# Reading substitutions in a minibinder against a RelE/ParE family toxin

The starting design is a 70-residue helical minibinder that meets its target mainly through helices 1 and 3. The target is a type II toxin-antitoxin system RelE/ParE family toxin from Haliscomenobacteraceae, possibly a single domain of it.

Target: MPTRHILITPAAQAGLTQARDYLNERRDGLGDEFINDFLDVVNPLLSFPDLYPPVRGKIRRGIVNRFRYIFTYIVQDDAIVIARVIHGRTNTEYY

Starting design: SKEELIELVKSNVKFALKQIAKKKKGKDFEEAKKAIKRFEKKVLKKVKKGEFTNDDFKELQKFIIKFILN

The two are predicted to dock like this:
Amino acid sequence: MPTRHILITPAAQAGLTQARDYLNERRDGLGDEFINDFLDVVNPLLSFPDLYPPVRGKIRRGIVNRFRYIFTYIVQDDAIVIARVIHGRTNTEYY
Amino acid sequence: SKEELIELVKSNVKFALKQIAKKKKGKDFEEAKKAIKRFEKKVLKKVKKGEFTNDDFKELQKFIIKFILN
């Protein structure tokens, strides 16, 4: 089977940085826990990219439950493309 | 198999360095590359010993993501 990679777009990078920095300000190490949870949700997608149903066209949505963050992703031949990472309260405009 | 795991690790490092190269140049890139390749070598040793776990892969990804976000 072809090897897939995780590609984090600039927008998703900004979202991850913002989430990590916000959470670390709330409590030391909390942002690191968020990154760990994010990877726990994303890594299975390397083998099972259709785990989450599409929400619009090719765009799929995963949830980092503990922290109430969502991410959107697209499946490409050699990559899982993480397009956005946003807190659940602000996600109504990005579906 | 060991071969598949070796390719998984090498492929992910190679792809990650491509992403980092878009953000970091010159000495900053070379420092990131050196650190990531050192970590890769440690992980590959575990794969070859049959000691590789999903946690080892995640720790490599966590290490790499520091350079992607910074």

Helix 1 lies along the target's strand from His5 to Ile8, while helix 3 and the loop after it rest mostly against target helices bearing Gln13, Leu16, Asn36, Leu39 and Asn43. Nothing here is measured in a lab: the structures are computed, and each outcome comes from a model's score for the predicted interface.

Each trial alters the template, the best design so far. Residues belong to the binder unless marked as the target's.

## Trial 1

What happens when helix 1 takes S11N and N12H together?

Prediction: Binding is predicted to be far weaker. In the template, Ser11 hydrogen-bonds to target His5, and Asn12 grazes target Arg4 and His5. The variant cannot be placed reliably. Two larger side chains may crowd the strand, but their effects cannot be separated.

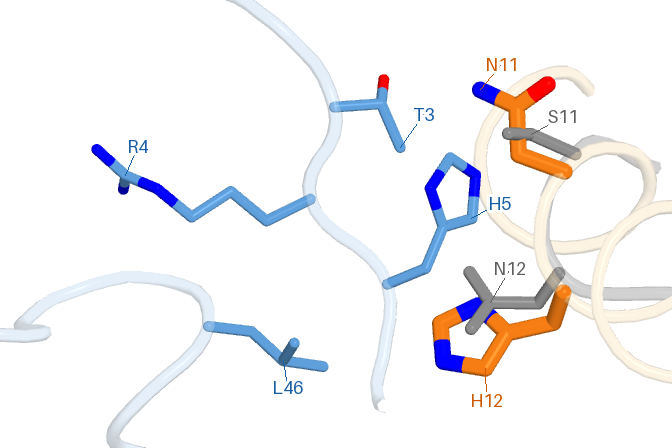
S11N and N12H overlaid on the template's pose near target Thr3, Arg4, His5 and Leu46, with old side chains gray, new ones orange and target residues blue. Dashes in these pictures mark polar contacts in a single prediction; some don't hold up in repeat predictions, and the text doesn't count them.

## Trial 2

How does K62I, in helix 3, affect the design?

Prediction: Predicted binding is essentially unchanged, and the template stays. Lys62 packs against target Leu39, whereas Ile62 only brushes it and target Asn36. Lys58 gains packing on target Asp40, while Ser11 loses its hydrogen bond. The lysine's charge appears dispensable here.

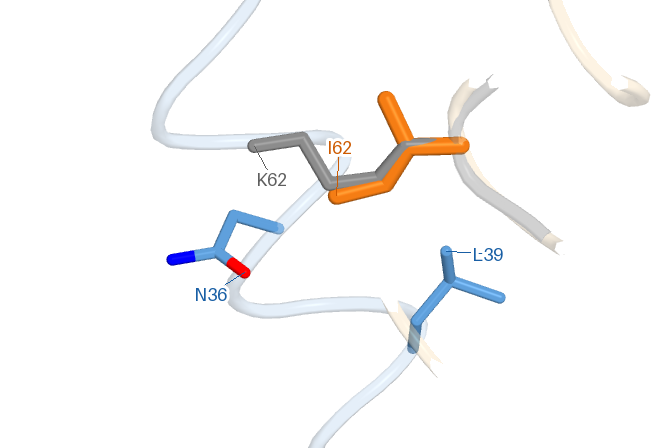
K62I beside target Asn36 and Leu39.

## Trial 3

What follows from F15I, in helix 1?

Prediction: This is a large predicted gain, and the variant becomes the template. Phe15 packs on target His5 and Leu7, Ile15 on His5 alone. However, Leu8 now reaches target Thr3, and Asn12 packs on target His5 and hydrogen-bonds to the backbone of target Ile6. Although Ile65 loses contact with target Ile8, removing the bulky ring probably lets helix 1 settle better against the strand.

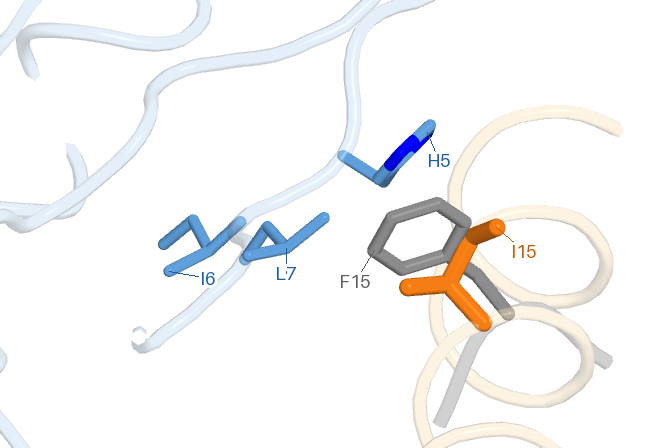
F15I beside target His5, Ile6 and Leu7.

## Trial 4

What do K18N in helix 1 and N54S in helix 3 do together?

Prediction: The pair is inferior by the score and is dropped. Neither position holds a steady target contact before or after, and Gln19 even gains packing on target Leu7. The contacts do not explain this result.

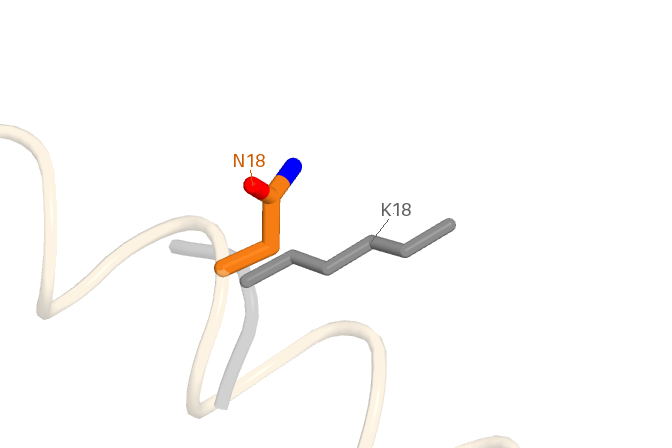
K18N, with no target residue close enough to draw.

## Trial 5

How does the design respond to Q61L, in helix 3?

Prediction: The substitution is predicted to diminish binding and is not kept. Gln61 packs on target Leu39 and hydrogen-bonds to target Asn43; Leu61 only skims these and target Ile6. Ile65 regains target Ile8, but Phe57 loses its packing on target Asn43, and Lys58 loses its contacts with target Asn36 and Leu39. The branched side chain may seat helix 3 less well.

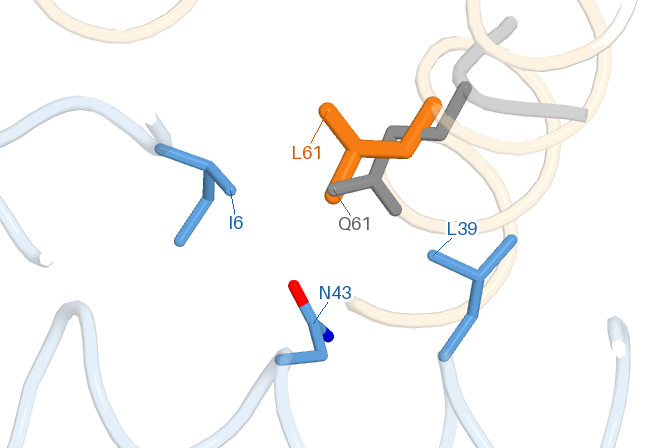
Q61L beside target Ile6, Leu39 and Asn43.

## Trial 6

What is the effect of K14R in helix 1 with I65L in helix 3?

Prediction: Predicted binding is stronger, and both substitutions enter the template. Position 14 has no lasting target contact with either residue. Ile65 packs on target Ile35 and Leu39, Leu65 only on Leu39, and the hydrogen bond to target Asn36 passes from Lys58 to Lys62. Leucine and arginine both suit helices, which may help, but neither can be credited alone.

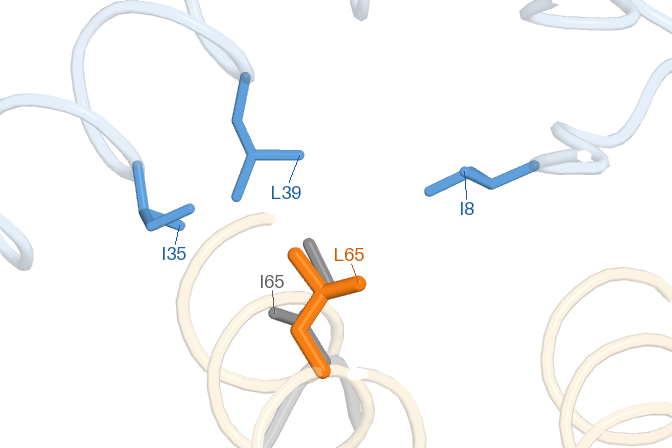
I65L beside target Ile8, Ile35 and Leu39.

## Trial 7

How does F57I, in helix 3, fare?

Prediction: It brings a predicted loss, so Phe57 stays. The ring packs on target Asn43 and Leu46, which the shorter isoleucine hardly reaches. Lys58 gains packing on target Asn36, apparently too little to replace that broad contact.

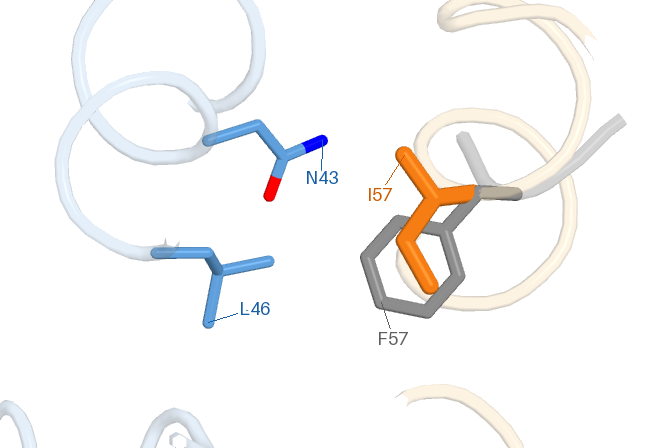
F57I beside target Asn43 and Leu46.

## Trial 8

What does S11A do in helix 1?

Prediction: The score is about level, and the template is retained. Ala11 gives up serine's hydrogen bond to target His5 and makes only glancing contact with it and target Thr3. That bond therefore seems to contribute little in this template.

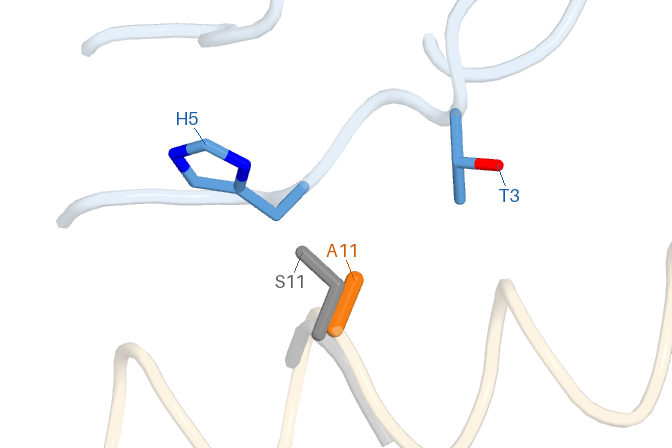
S11A beside target Thr3 and His5.

## Trial 9

What happens with Q61M, in helix 3?

Prediction: There is no clear change in predicted binding, and Gln61 remains. Met61 lacks the hydrogen bond to target Asn43 but packs on target Ile6 as well as Leu39. Lys58 adds packing on target Asn36, and Lys62 forms a salt bridge with target Asp32. Unbranched like glutamine, methionine may fit where leucine does not, with new contacts offsetting the lost bond.

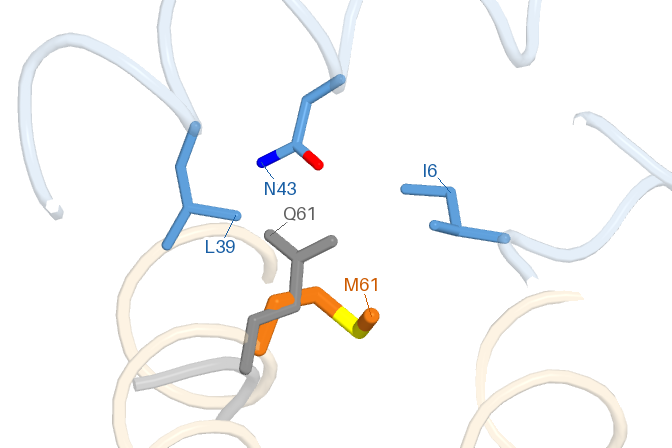
Q61M beside target Ile6, Leu39 and Asn43.

## Trial 10

What comes of F57Q, in helix 3?

Prediction: The variant is far inferior by the score and is set aside. Gln57 keeps phenylalanine's contact with target Leu46 but not with Asn43. Gln61 shifts from target Leu39 and Asn43 to Ile6, and Asn12 loses its hydrogen bond to the target Ile6 backbone. The ring plausibly helps position both helices in a way a flexible, polar side chain cannot.

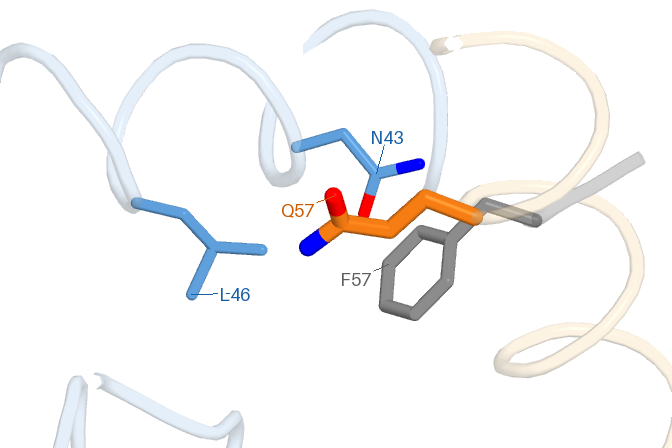
F57Q beside target Asn43 and Leu46.

## Trial 11

How does Q19M, in helix 1, compare with the template?

Prediction: Predicted binding is much weaker, so Gln19 is kept. Its amide hydrogen-bonds to the backbone of target Ile8. Met19 packs on target Leu7 and Ile8 but cannot supply that bond, which probably leaves a polar backbone group without a partner.

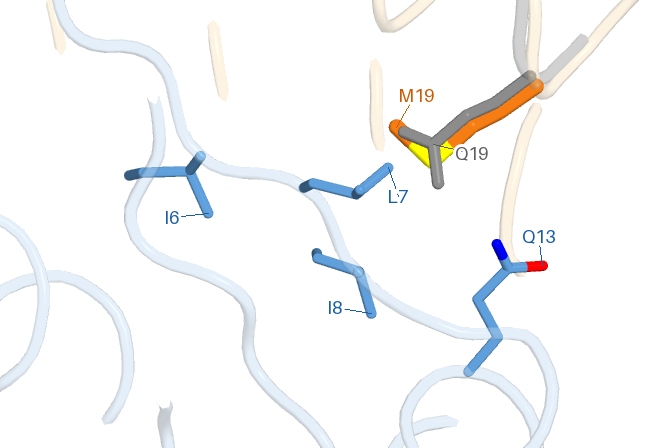
Q19M beside target Ile6, Leu7, Ile8 and Gln13.

## Trial 12

What results from pairing F57W and Q61E in helix 3?

Prediction: The pair gives a large predicted loss and is discarded. Trp57 has only faint contact with target Asn43 and Leu46, where Phe57 packs. Glu61 likewise loses glutamine's packing on target Leu39 and hydrogen bond to target Asn43, and Asn12's bond to the target Ile6 backbone disappears. An oversized ring, a charge beside a hydrophobic patch, or both could be responsible.

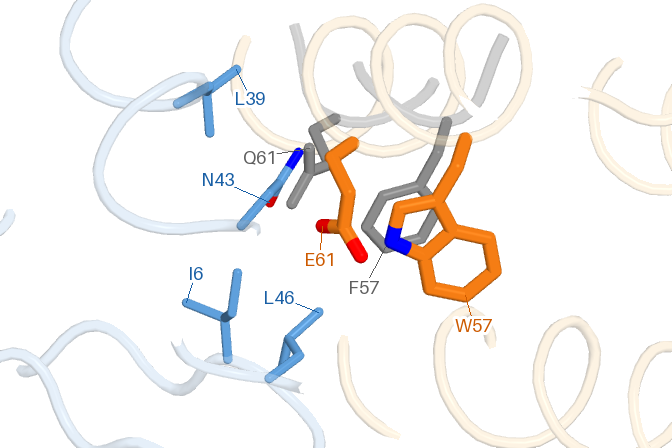
F57W and Q61E beside target Ile6, Leu39, Asn43 and Leu46.

## Trial 13

What does L69H do in the loop after helix 3?

Prediction: It is predicted to diminish binding sharply, and the template stands. Leu69 packs on target Gln13 and Leu16, and its backbone hydrogen-bonds to target Thr17. With histidine, the model finds no dependable arrangement of the complex. A polar ring is probably a poor replacement for a hydrophobic anchor against target Leu16.

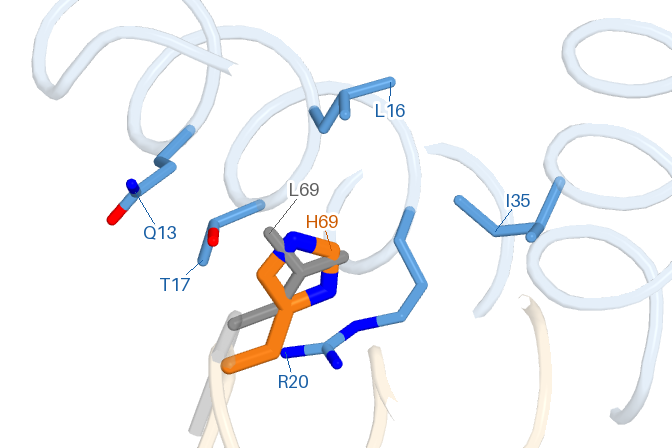
L69H overlaid on the template's pose near target Gln13, Leu16, Thr17, Arg20 and Ile35.

## Trial 14

How does I68L, at the end of helix 3, turn out?

Prediction: It is predicted to boost binding and joins the template. Both residues pack on target Gln13, so the contacts alone do not account for the gain. Leucine may fit that surface more closely or steady the last helical turn.

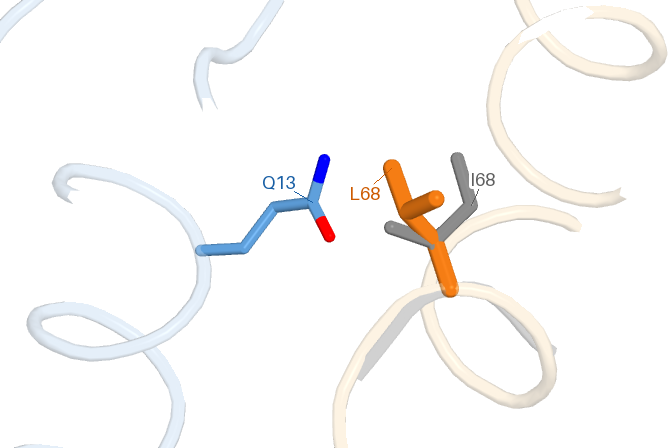
I68L beside target Gln13.

## Trial 15

What happens when R38K in helix 2 accompanies Q61L in helix 3?

Prediction: Predicted binding is weaker, and neither is kept. Position 38 makes no steady target contact either way. Leu61 packs on target Ile6 and Leu39 but lacks the hydrogen bond to target Asn43. Leu8, Asn54 and Lys58 gain contacts, while Asn12 loses its bond to the target Arg4 backbone, Ile15 its packing on target Leu7, and Phe57 its packing on target Asn43. Trial 5 makes Q61L the likelier cause, though R38K is not tested alone.

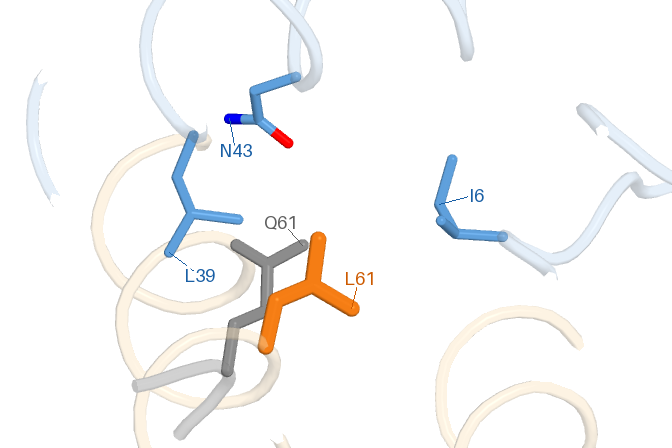
Q61L beside target Ile6, Leu39 and Asn43.

## Trial 16

What is the effect of K45E, in helix 2?

Prediction: The score holds roughly steady, and the template is unchanged. Neither lysine nor glutamate engages the target consistently, which probably explains why reversing the charge matters so little.

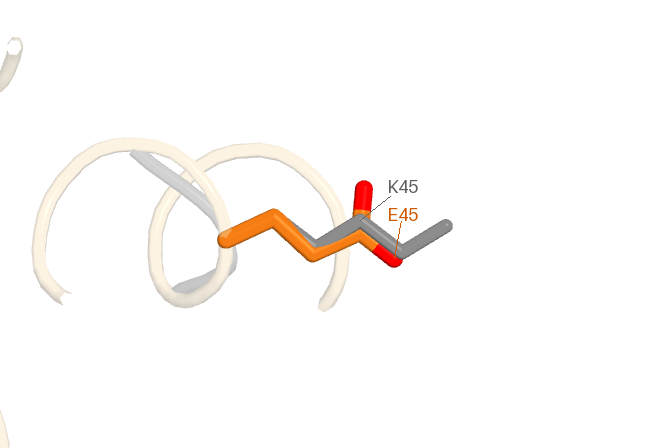
K45E, with no target residue close enough to draw.

## Trial 17

How does the design fare with Q19V, in helix 1?

Prediction: The predicted loss is large, and Gln19 stays. In the template it packs on target Leu7 and hydrogen-bonds to the target Ile8 backbone; the valine variant has no reliable modelled position. Valine is short and, like methionine, lacks the amide, again suggesting that this bond matters.

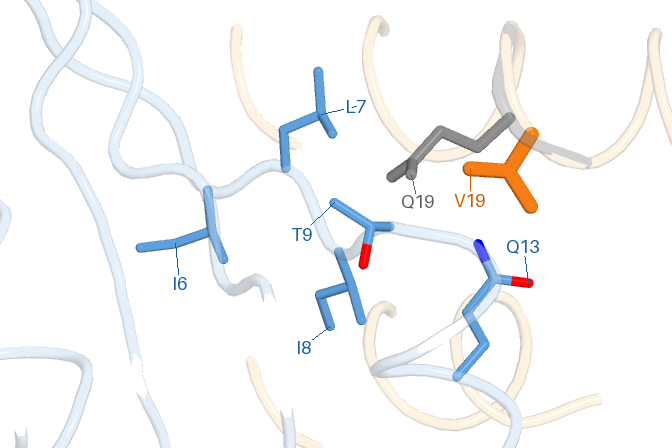
Q19V overlaid on the template's pose near target Ile6, Leu7, Ile8, Thr9 and Gln13.

## What this target wants from a binder

The best design is the template from trial 14, carrying K14R, F15I, I65L and I68L. It is far superior to the start by the score, and its interface is predicted with confidence.

Final design: SKEELIELVKSNVRIALKQIAKKKKGKDFEEAKKAIKRFEKKVLKKVKKGEFTNDDFKELQKFILKFLLN

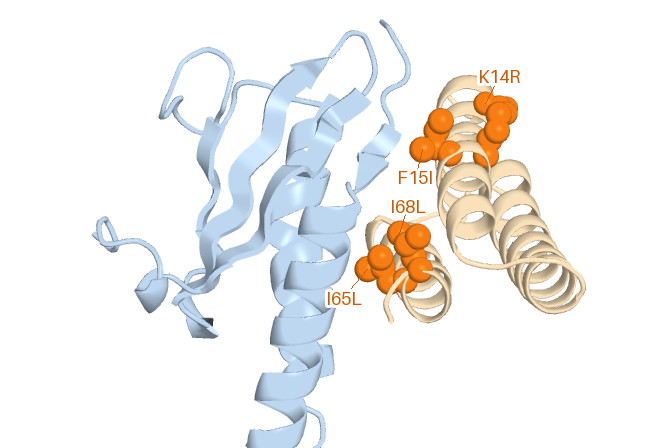
The whole final complex, with the target pale blue, the binder pale orange and side chains that differ from the start as orange spheres.

Along the target's strand, the predictions favor amides that hydrogen-bond to its backbone: Asn12 to target Arg4 and Ile6, and Gln19 to target Ile8. Between them, they prefer compact isoleucine to phenylalanine at position 15, against target His5 and Leu7.

Against the target's helices, they favor Phe57 on target Asn43 and Leu46, and unbranched glutamine or methionine at position 61 beside target Leu39. Leu65 also rests on target Leu39, though its benefit is seen only together with K14R. Leu68 and Leu69 cover target Gln13, with Leu69 extending to target Leu16. Lys58's salt bridge to target Asp40 and Lys23's hydrogen bond to target Gln13 persist but are not tested directly.

Alanine at 11, isoleucine at 62 and glutamate at 45 are tolerated. The predictions argue against nonpolar replacements for Gln19, isoleucine or glutamine at 57, leucine at 61 and histidine at 69, as well as the pairs S11N with N12H, K18N with N54S, and F57W with Q61E.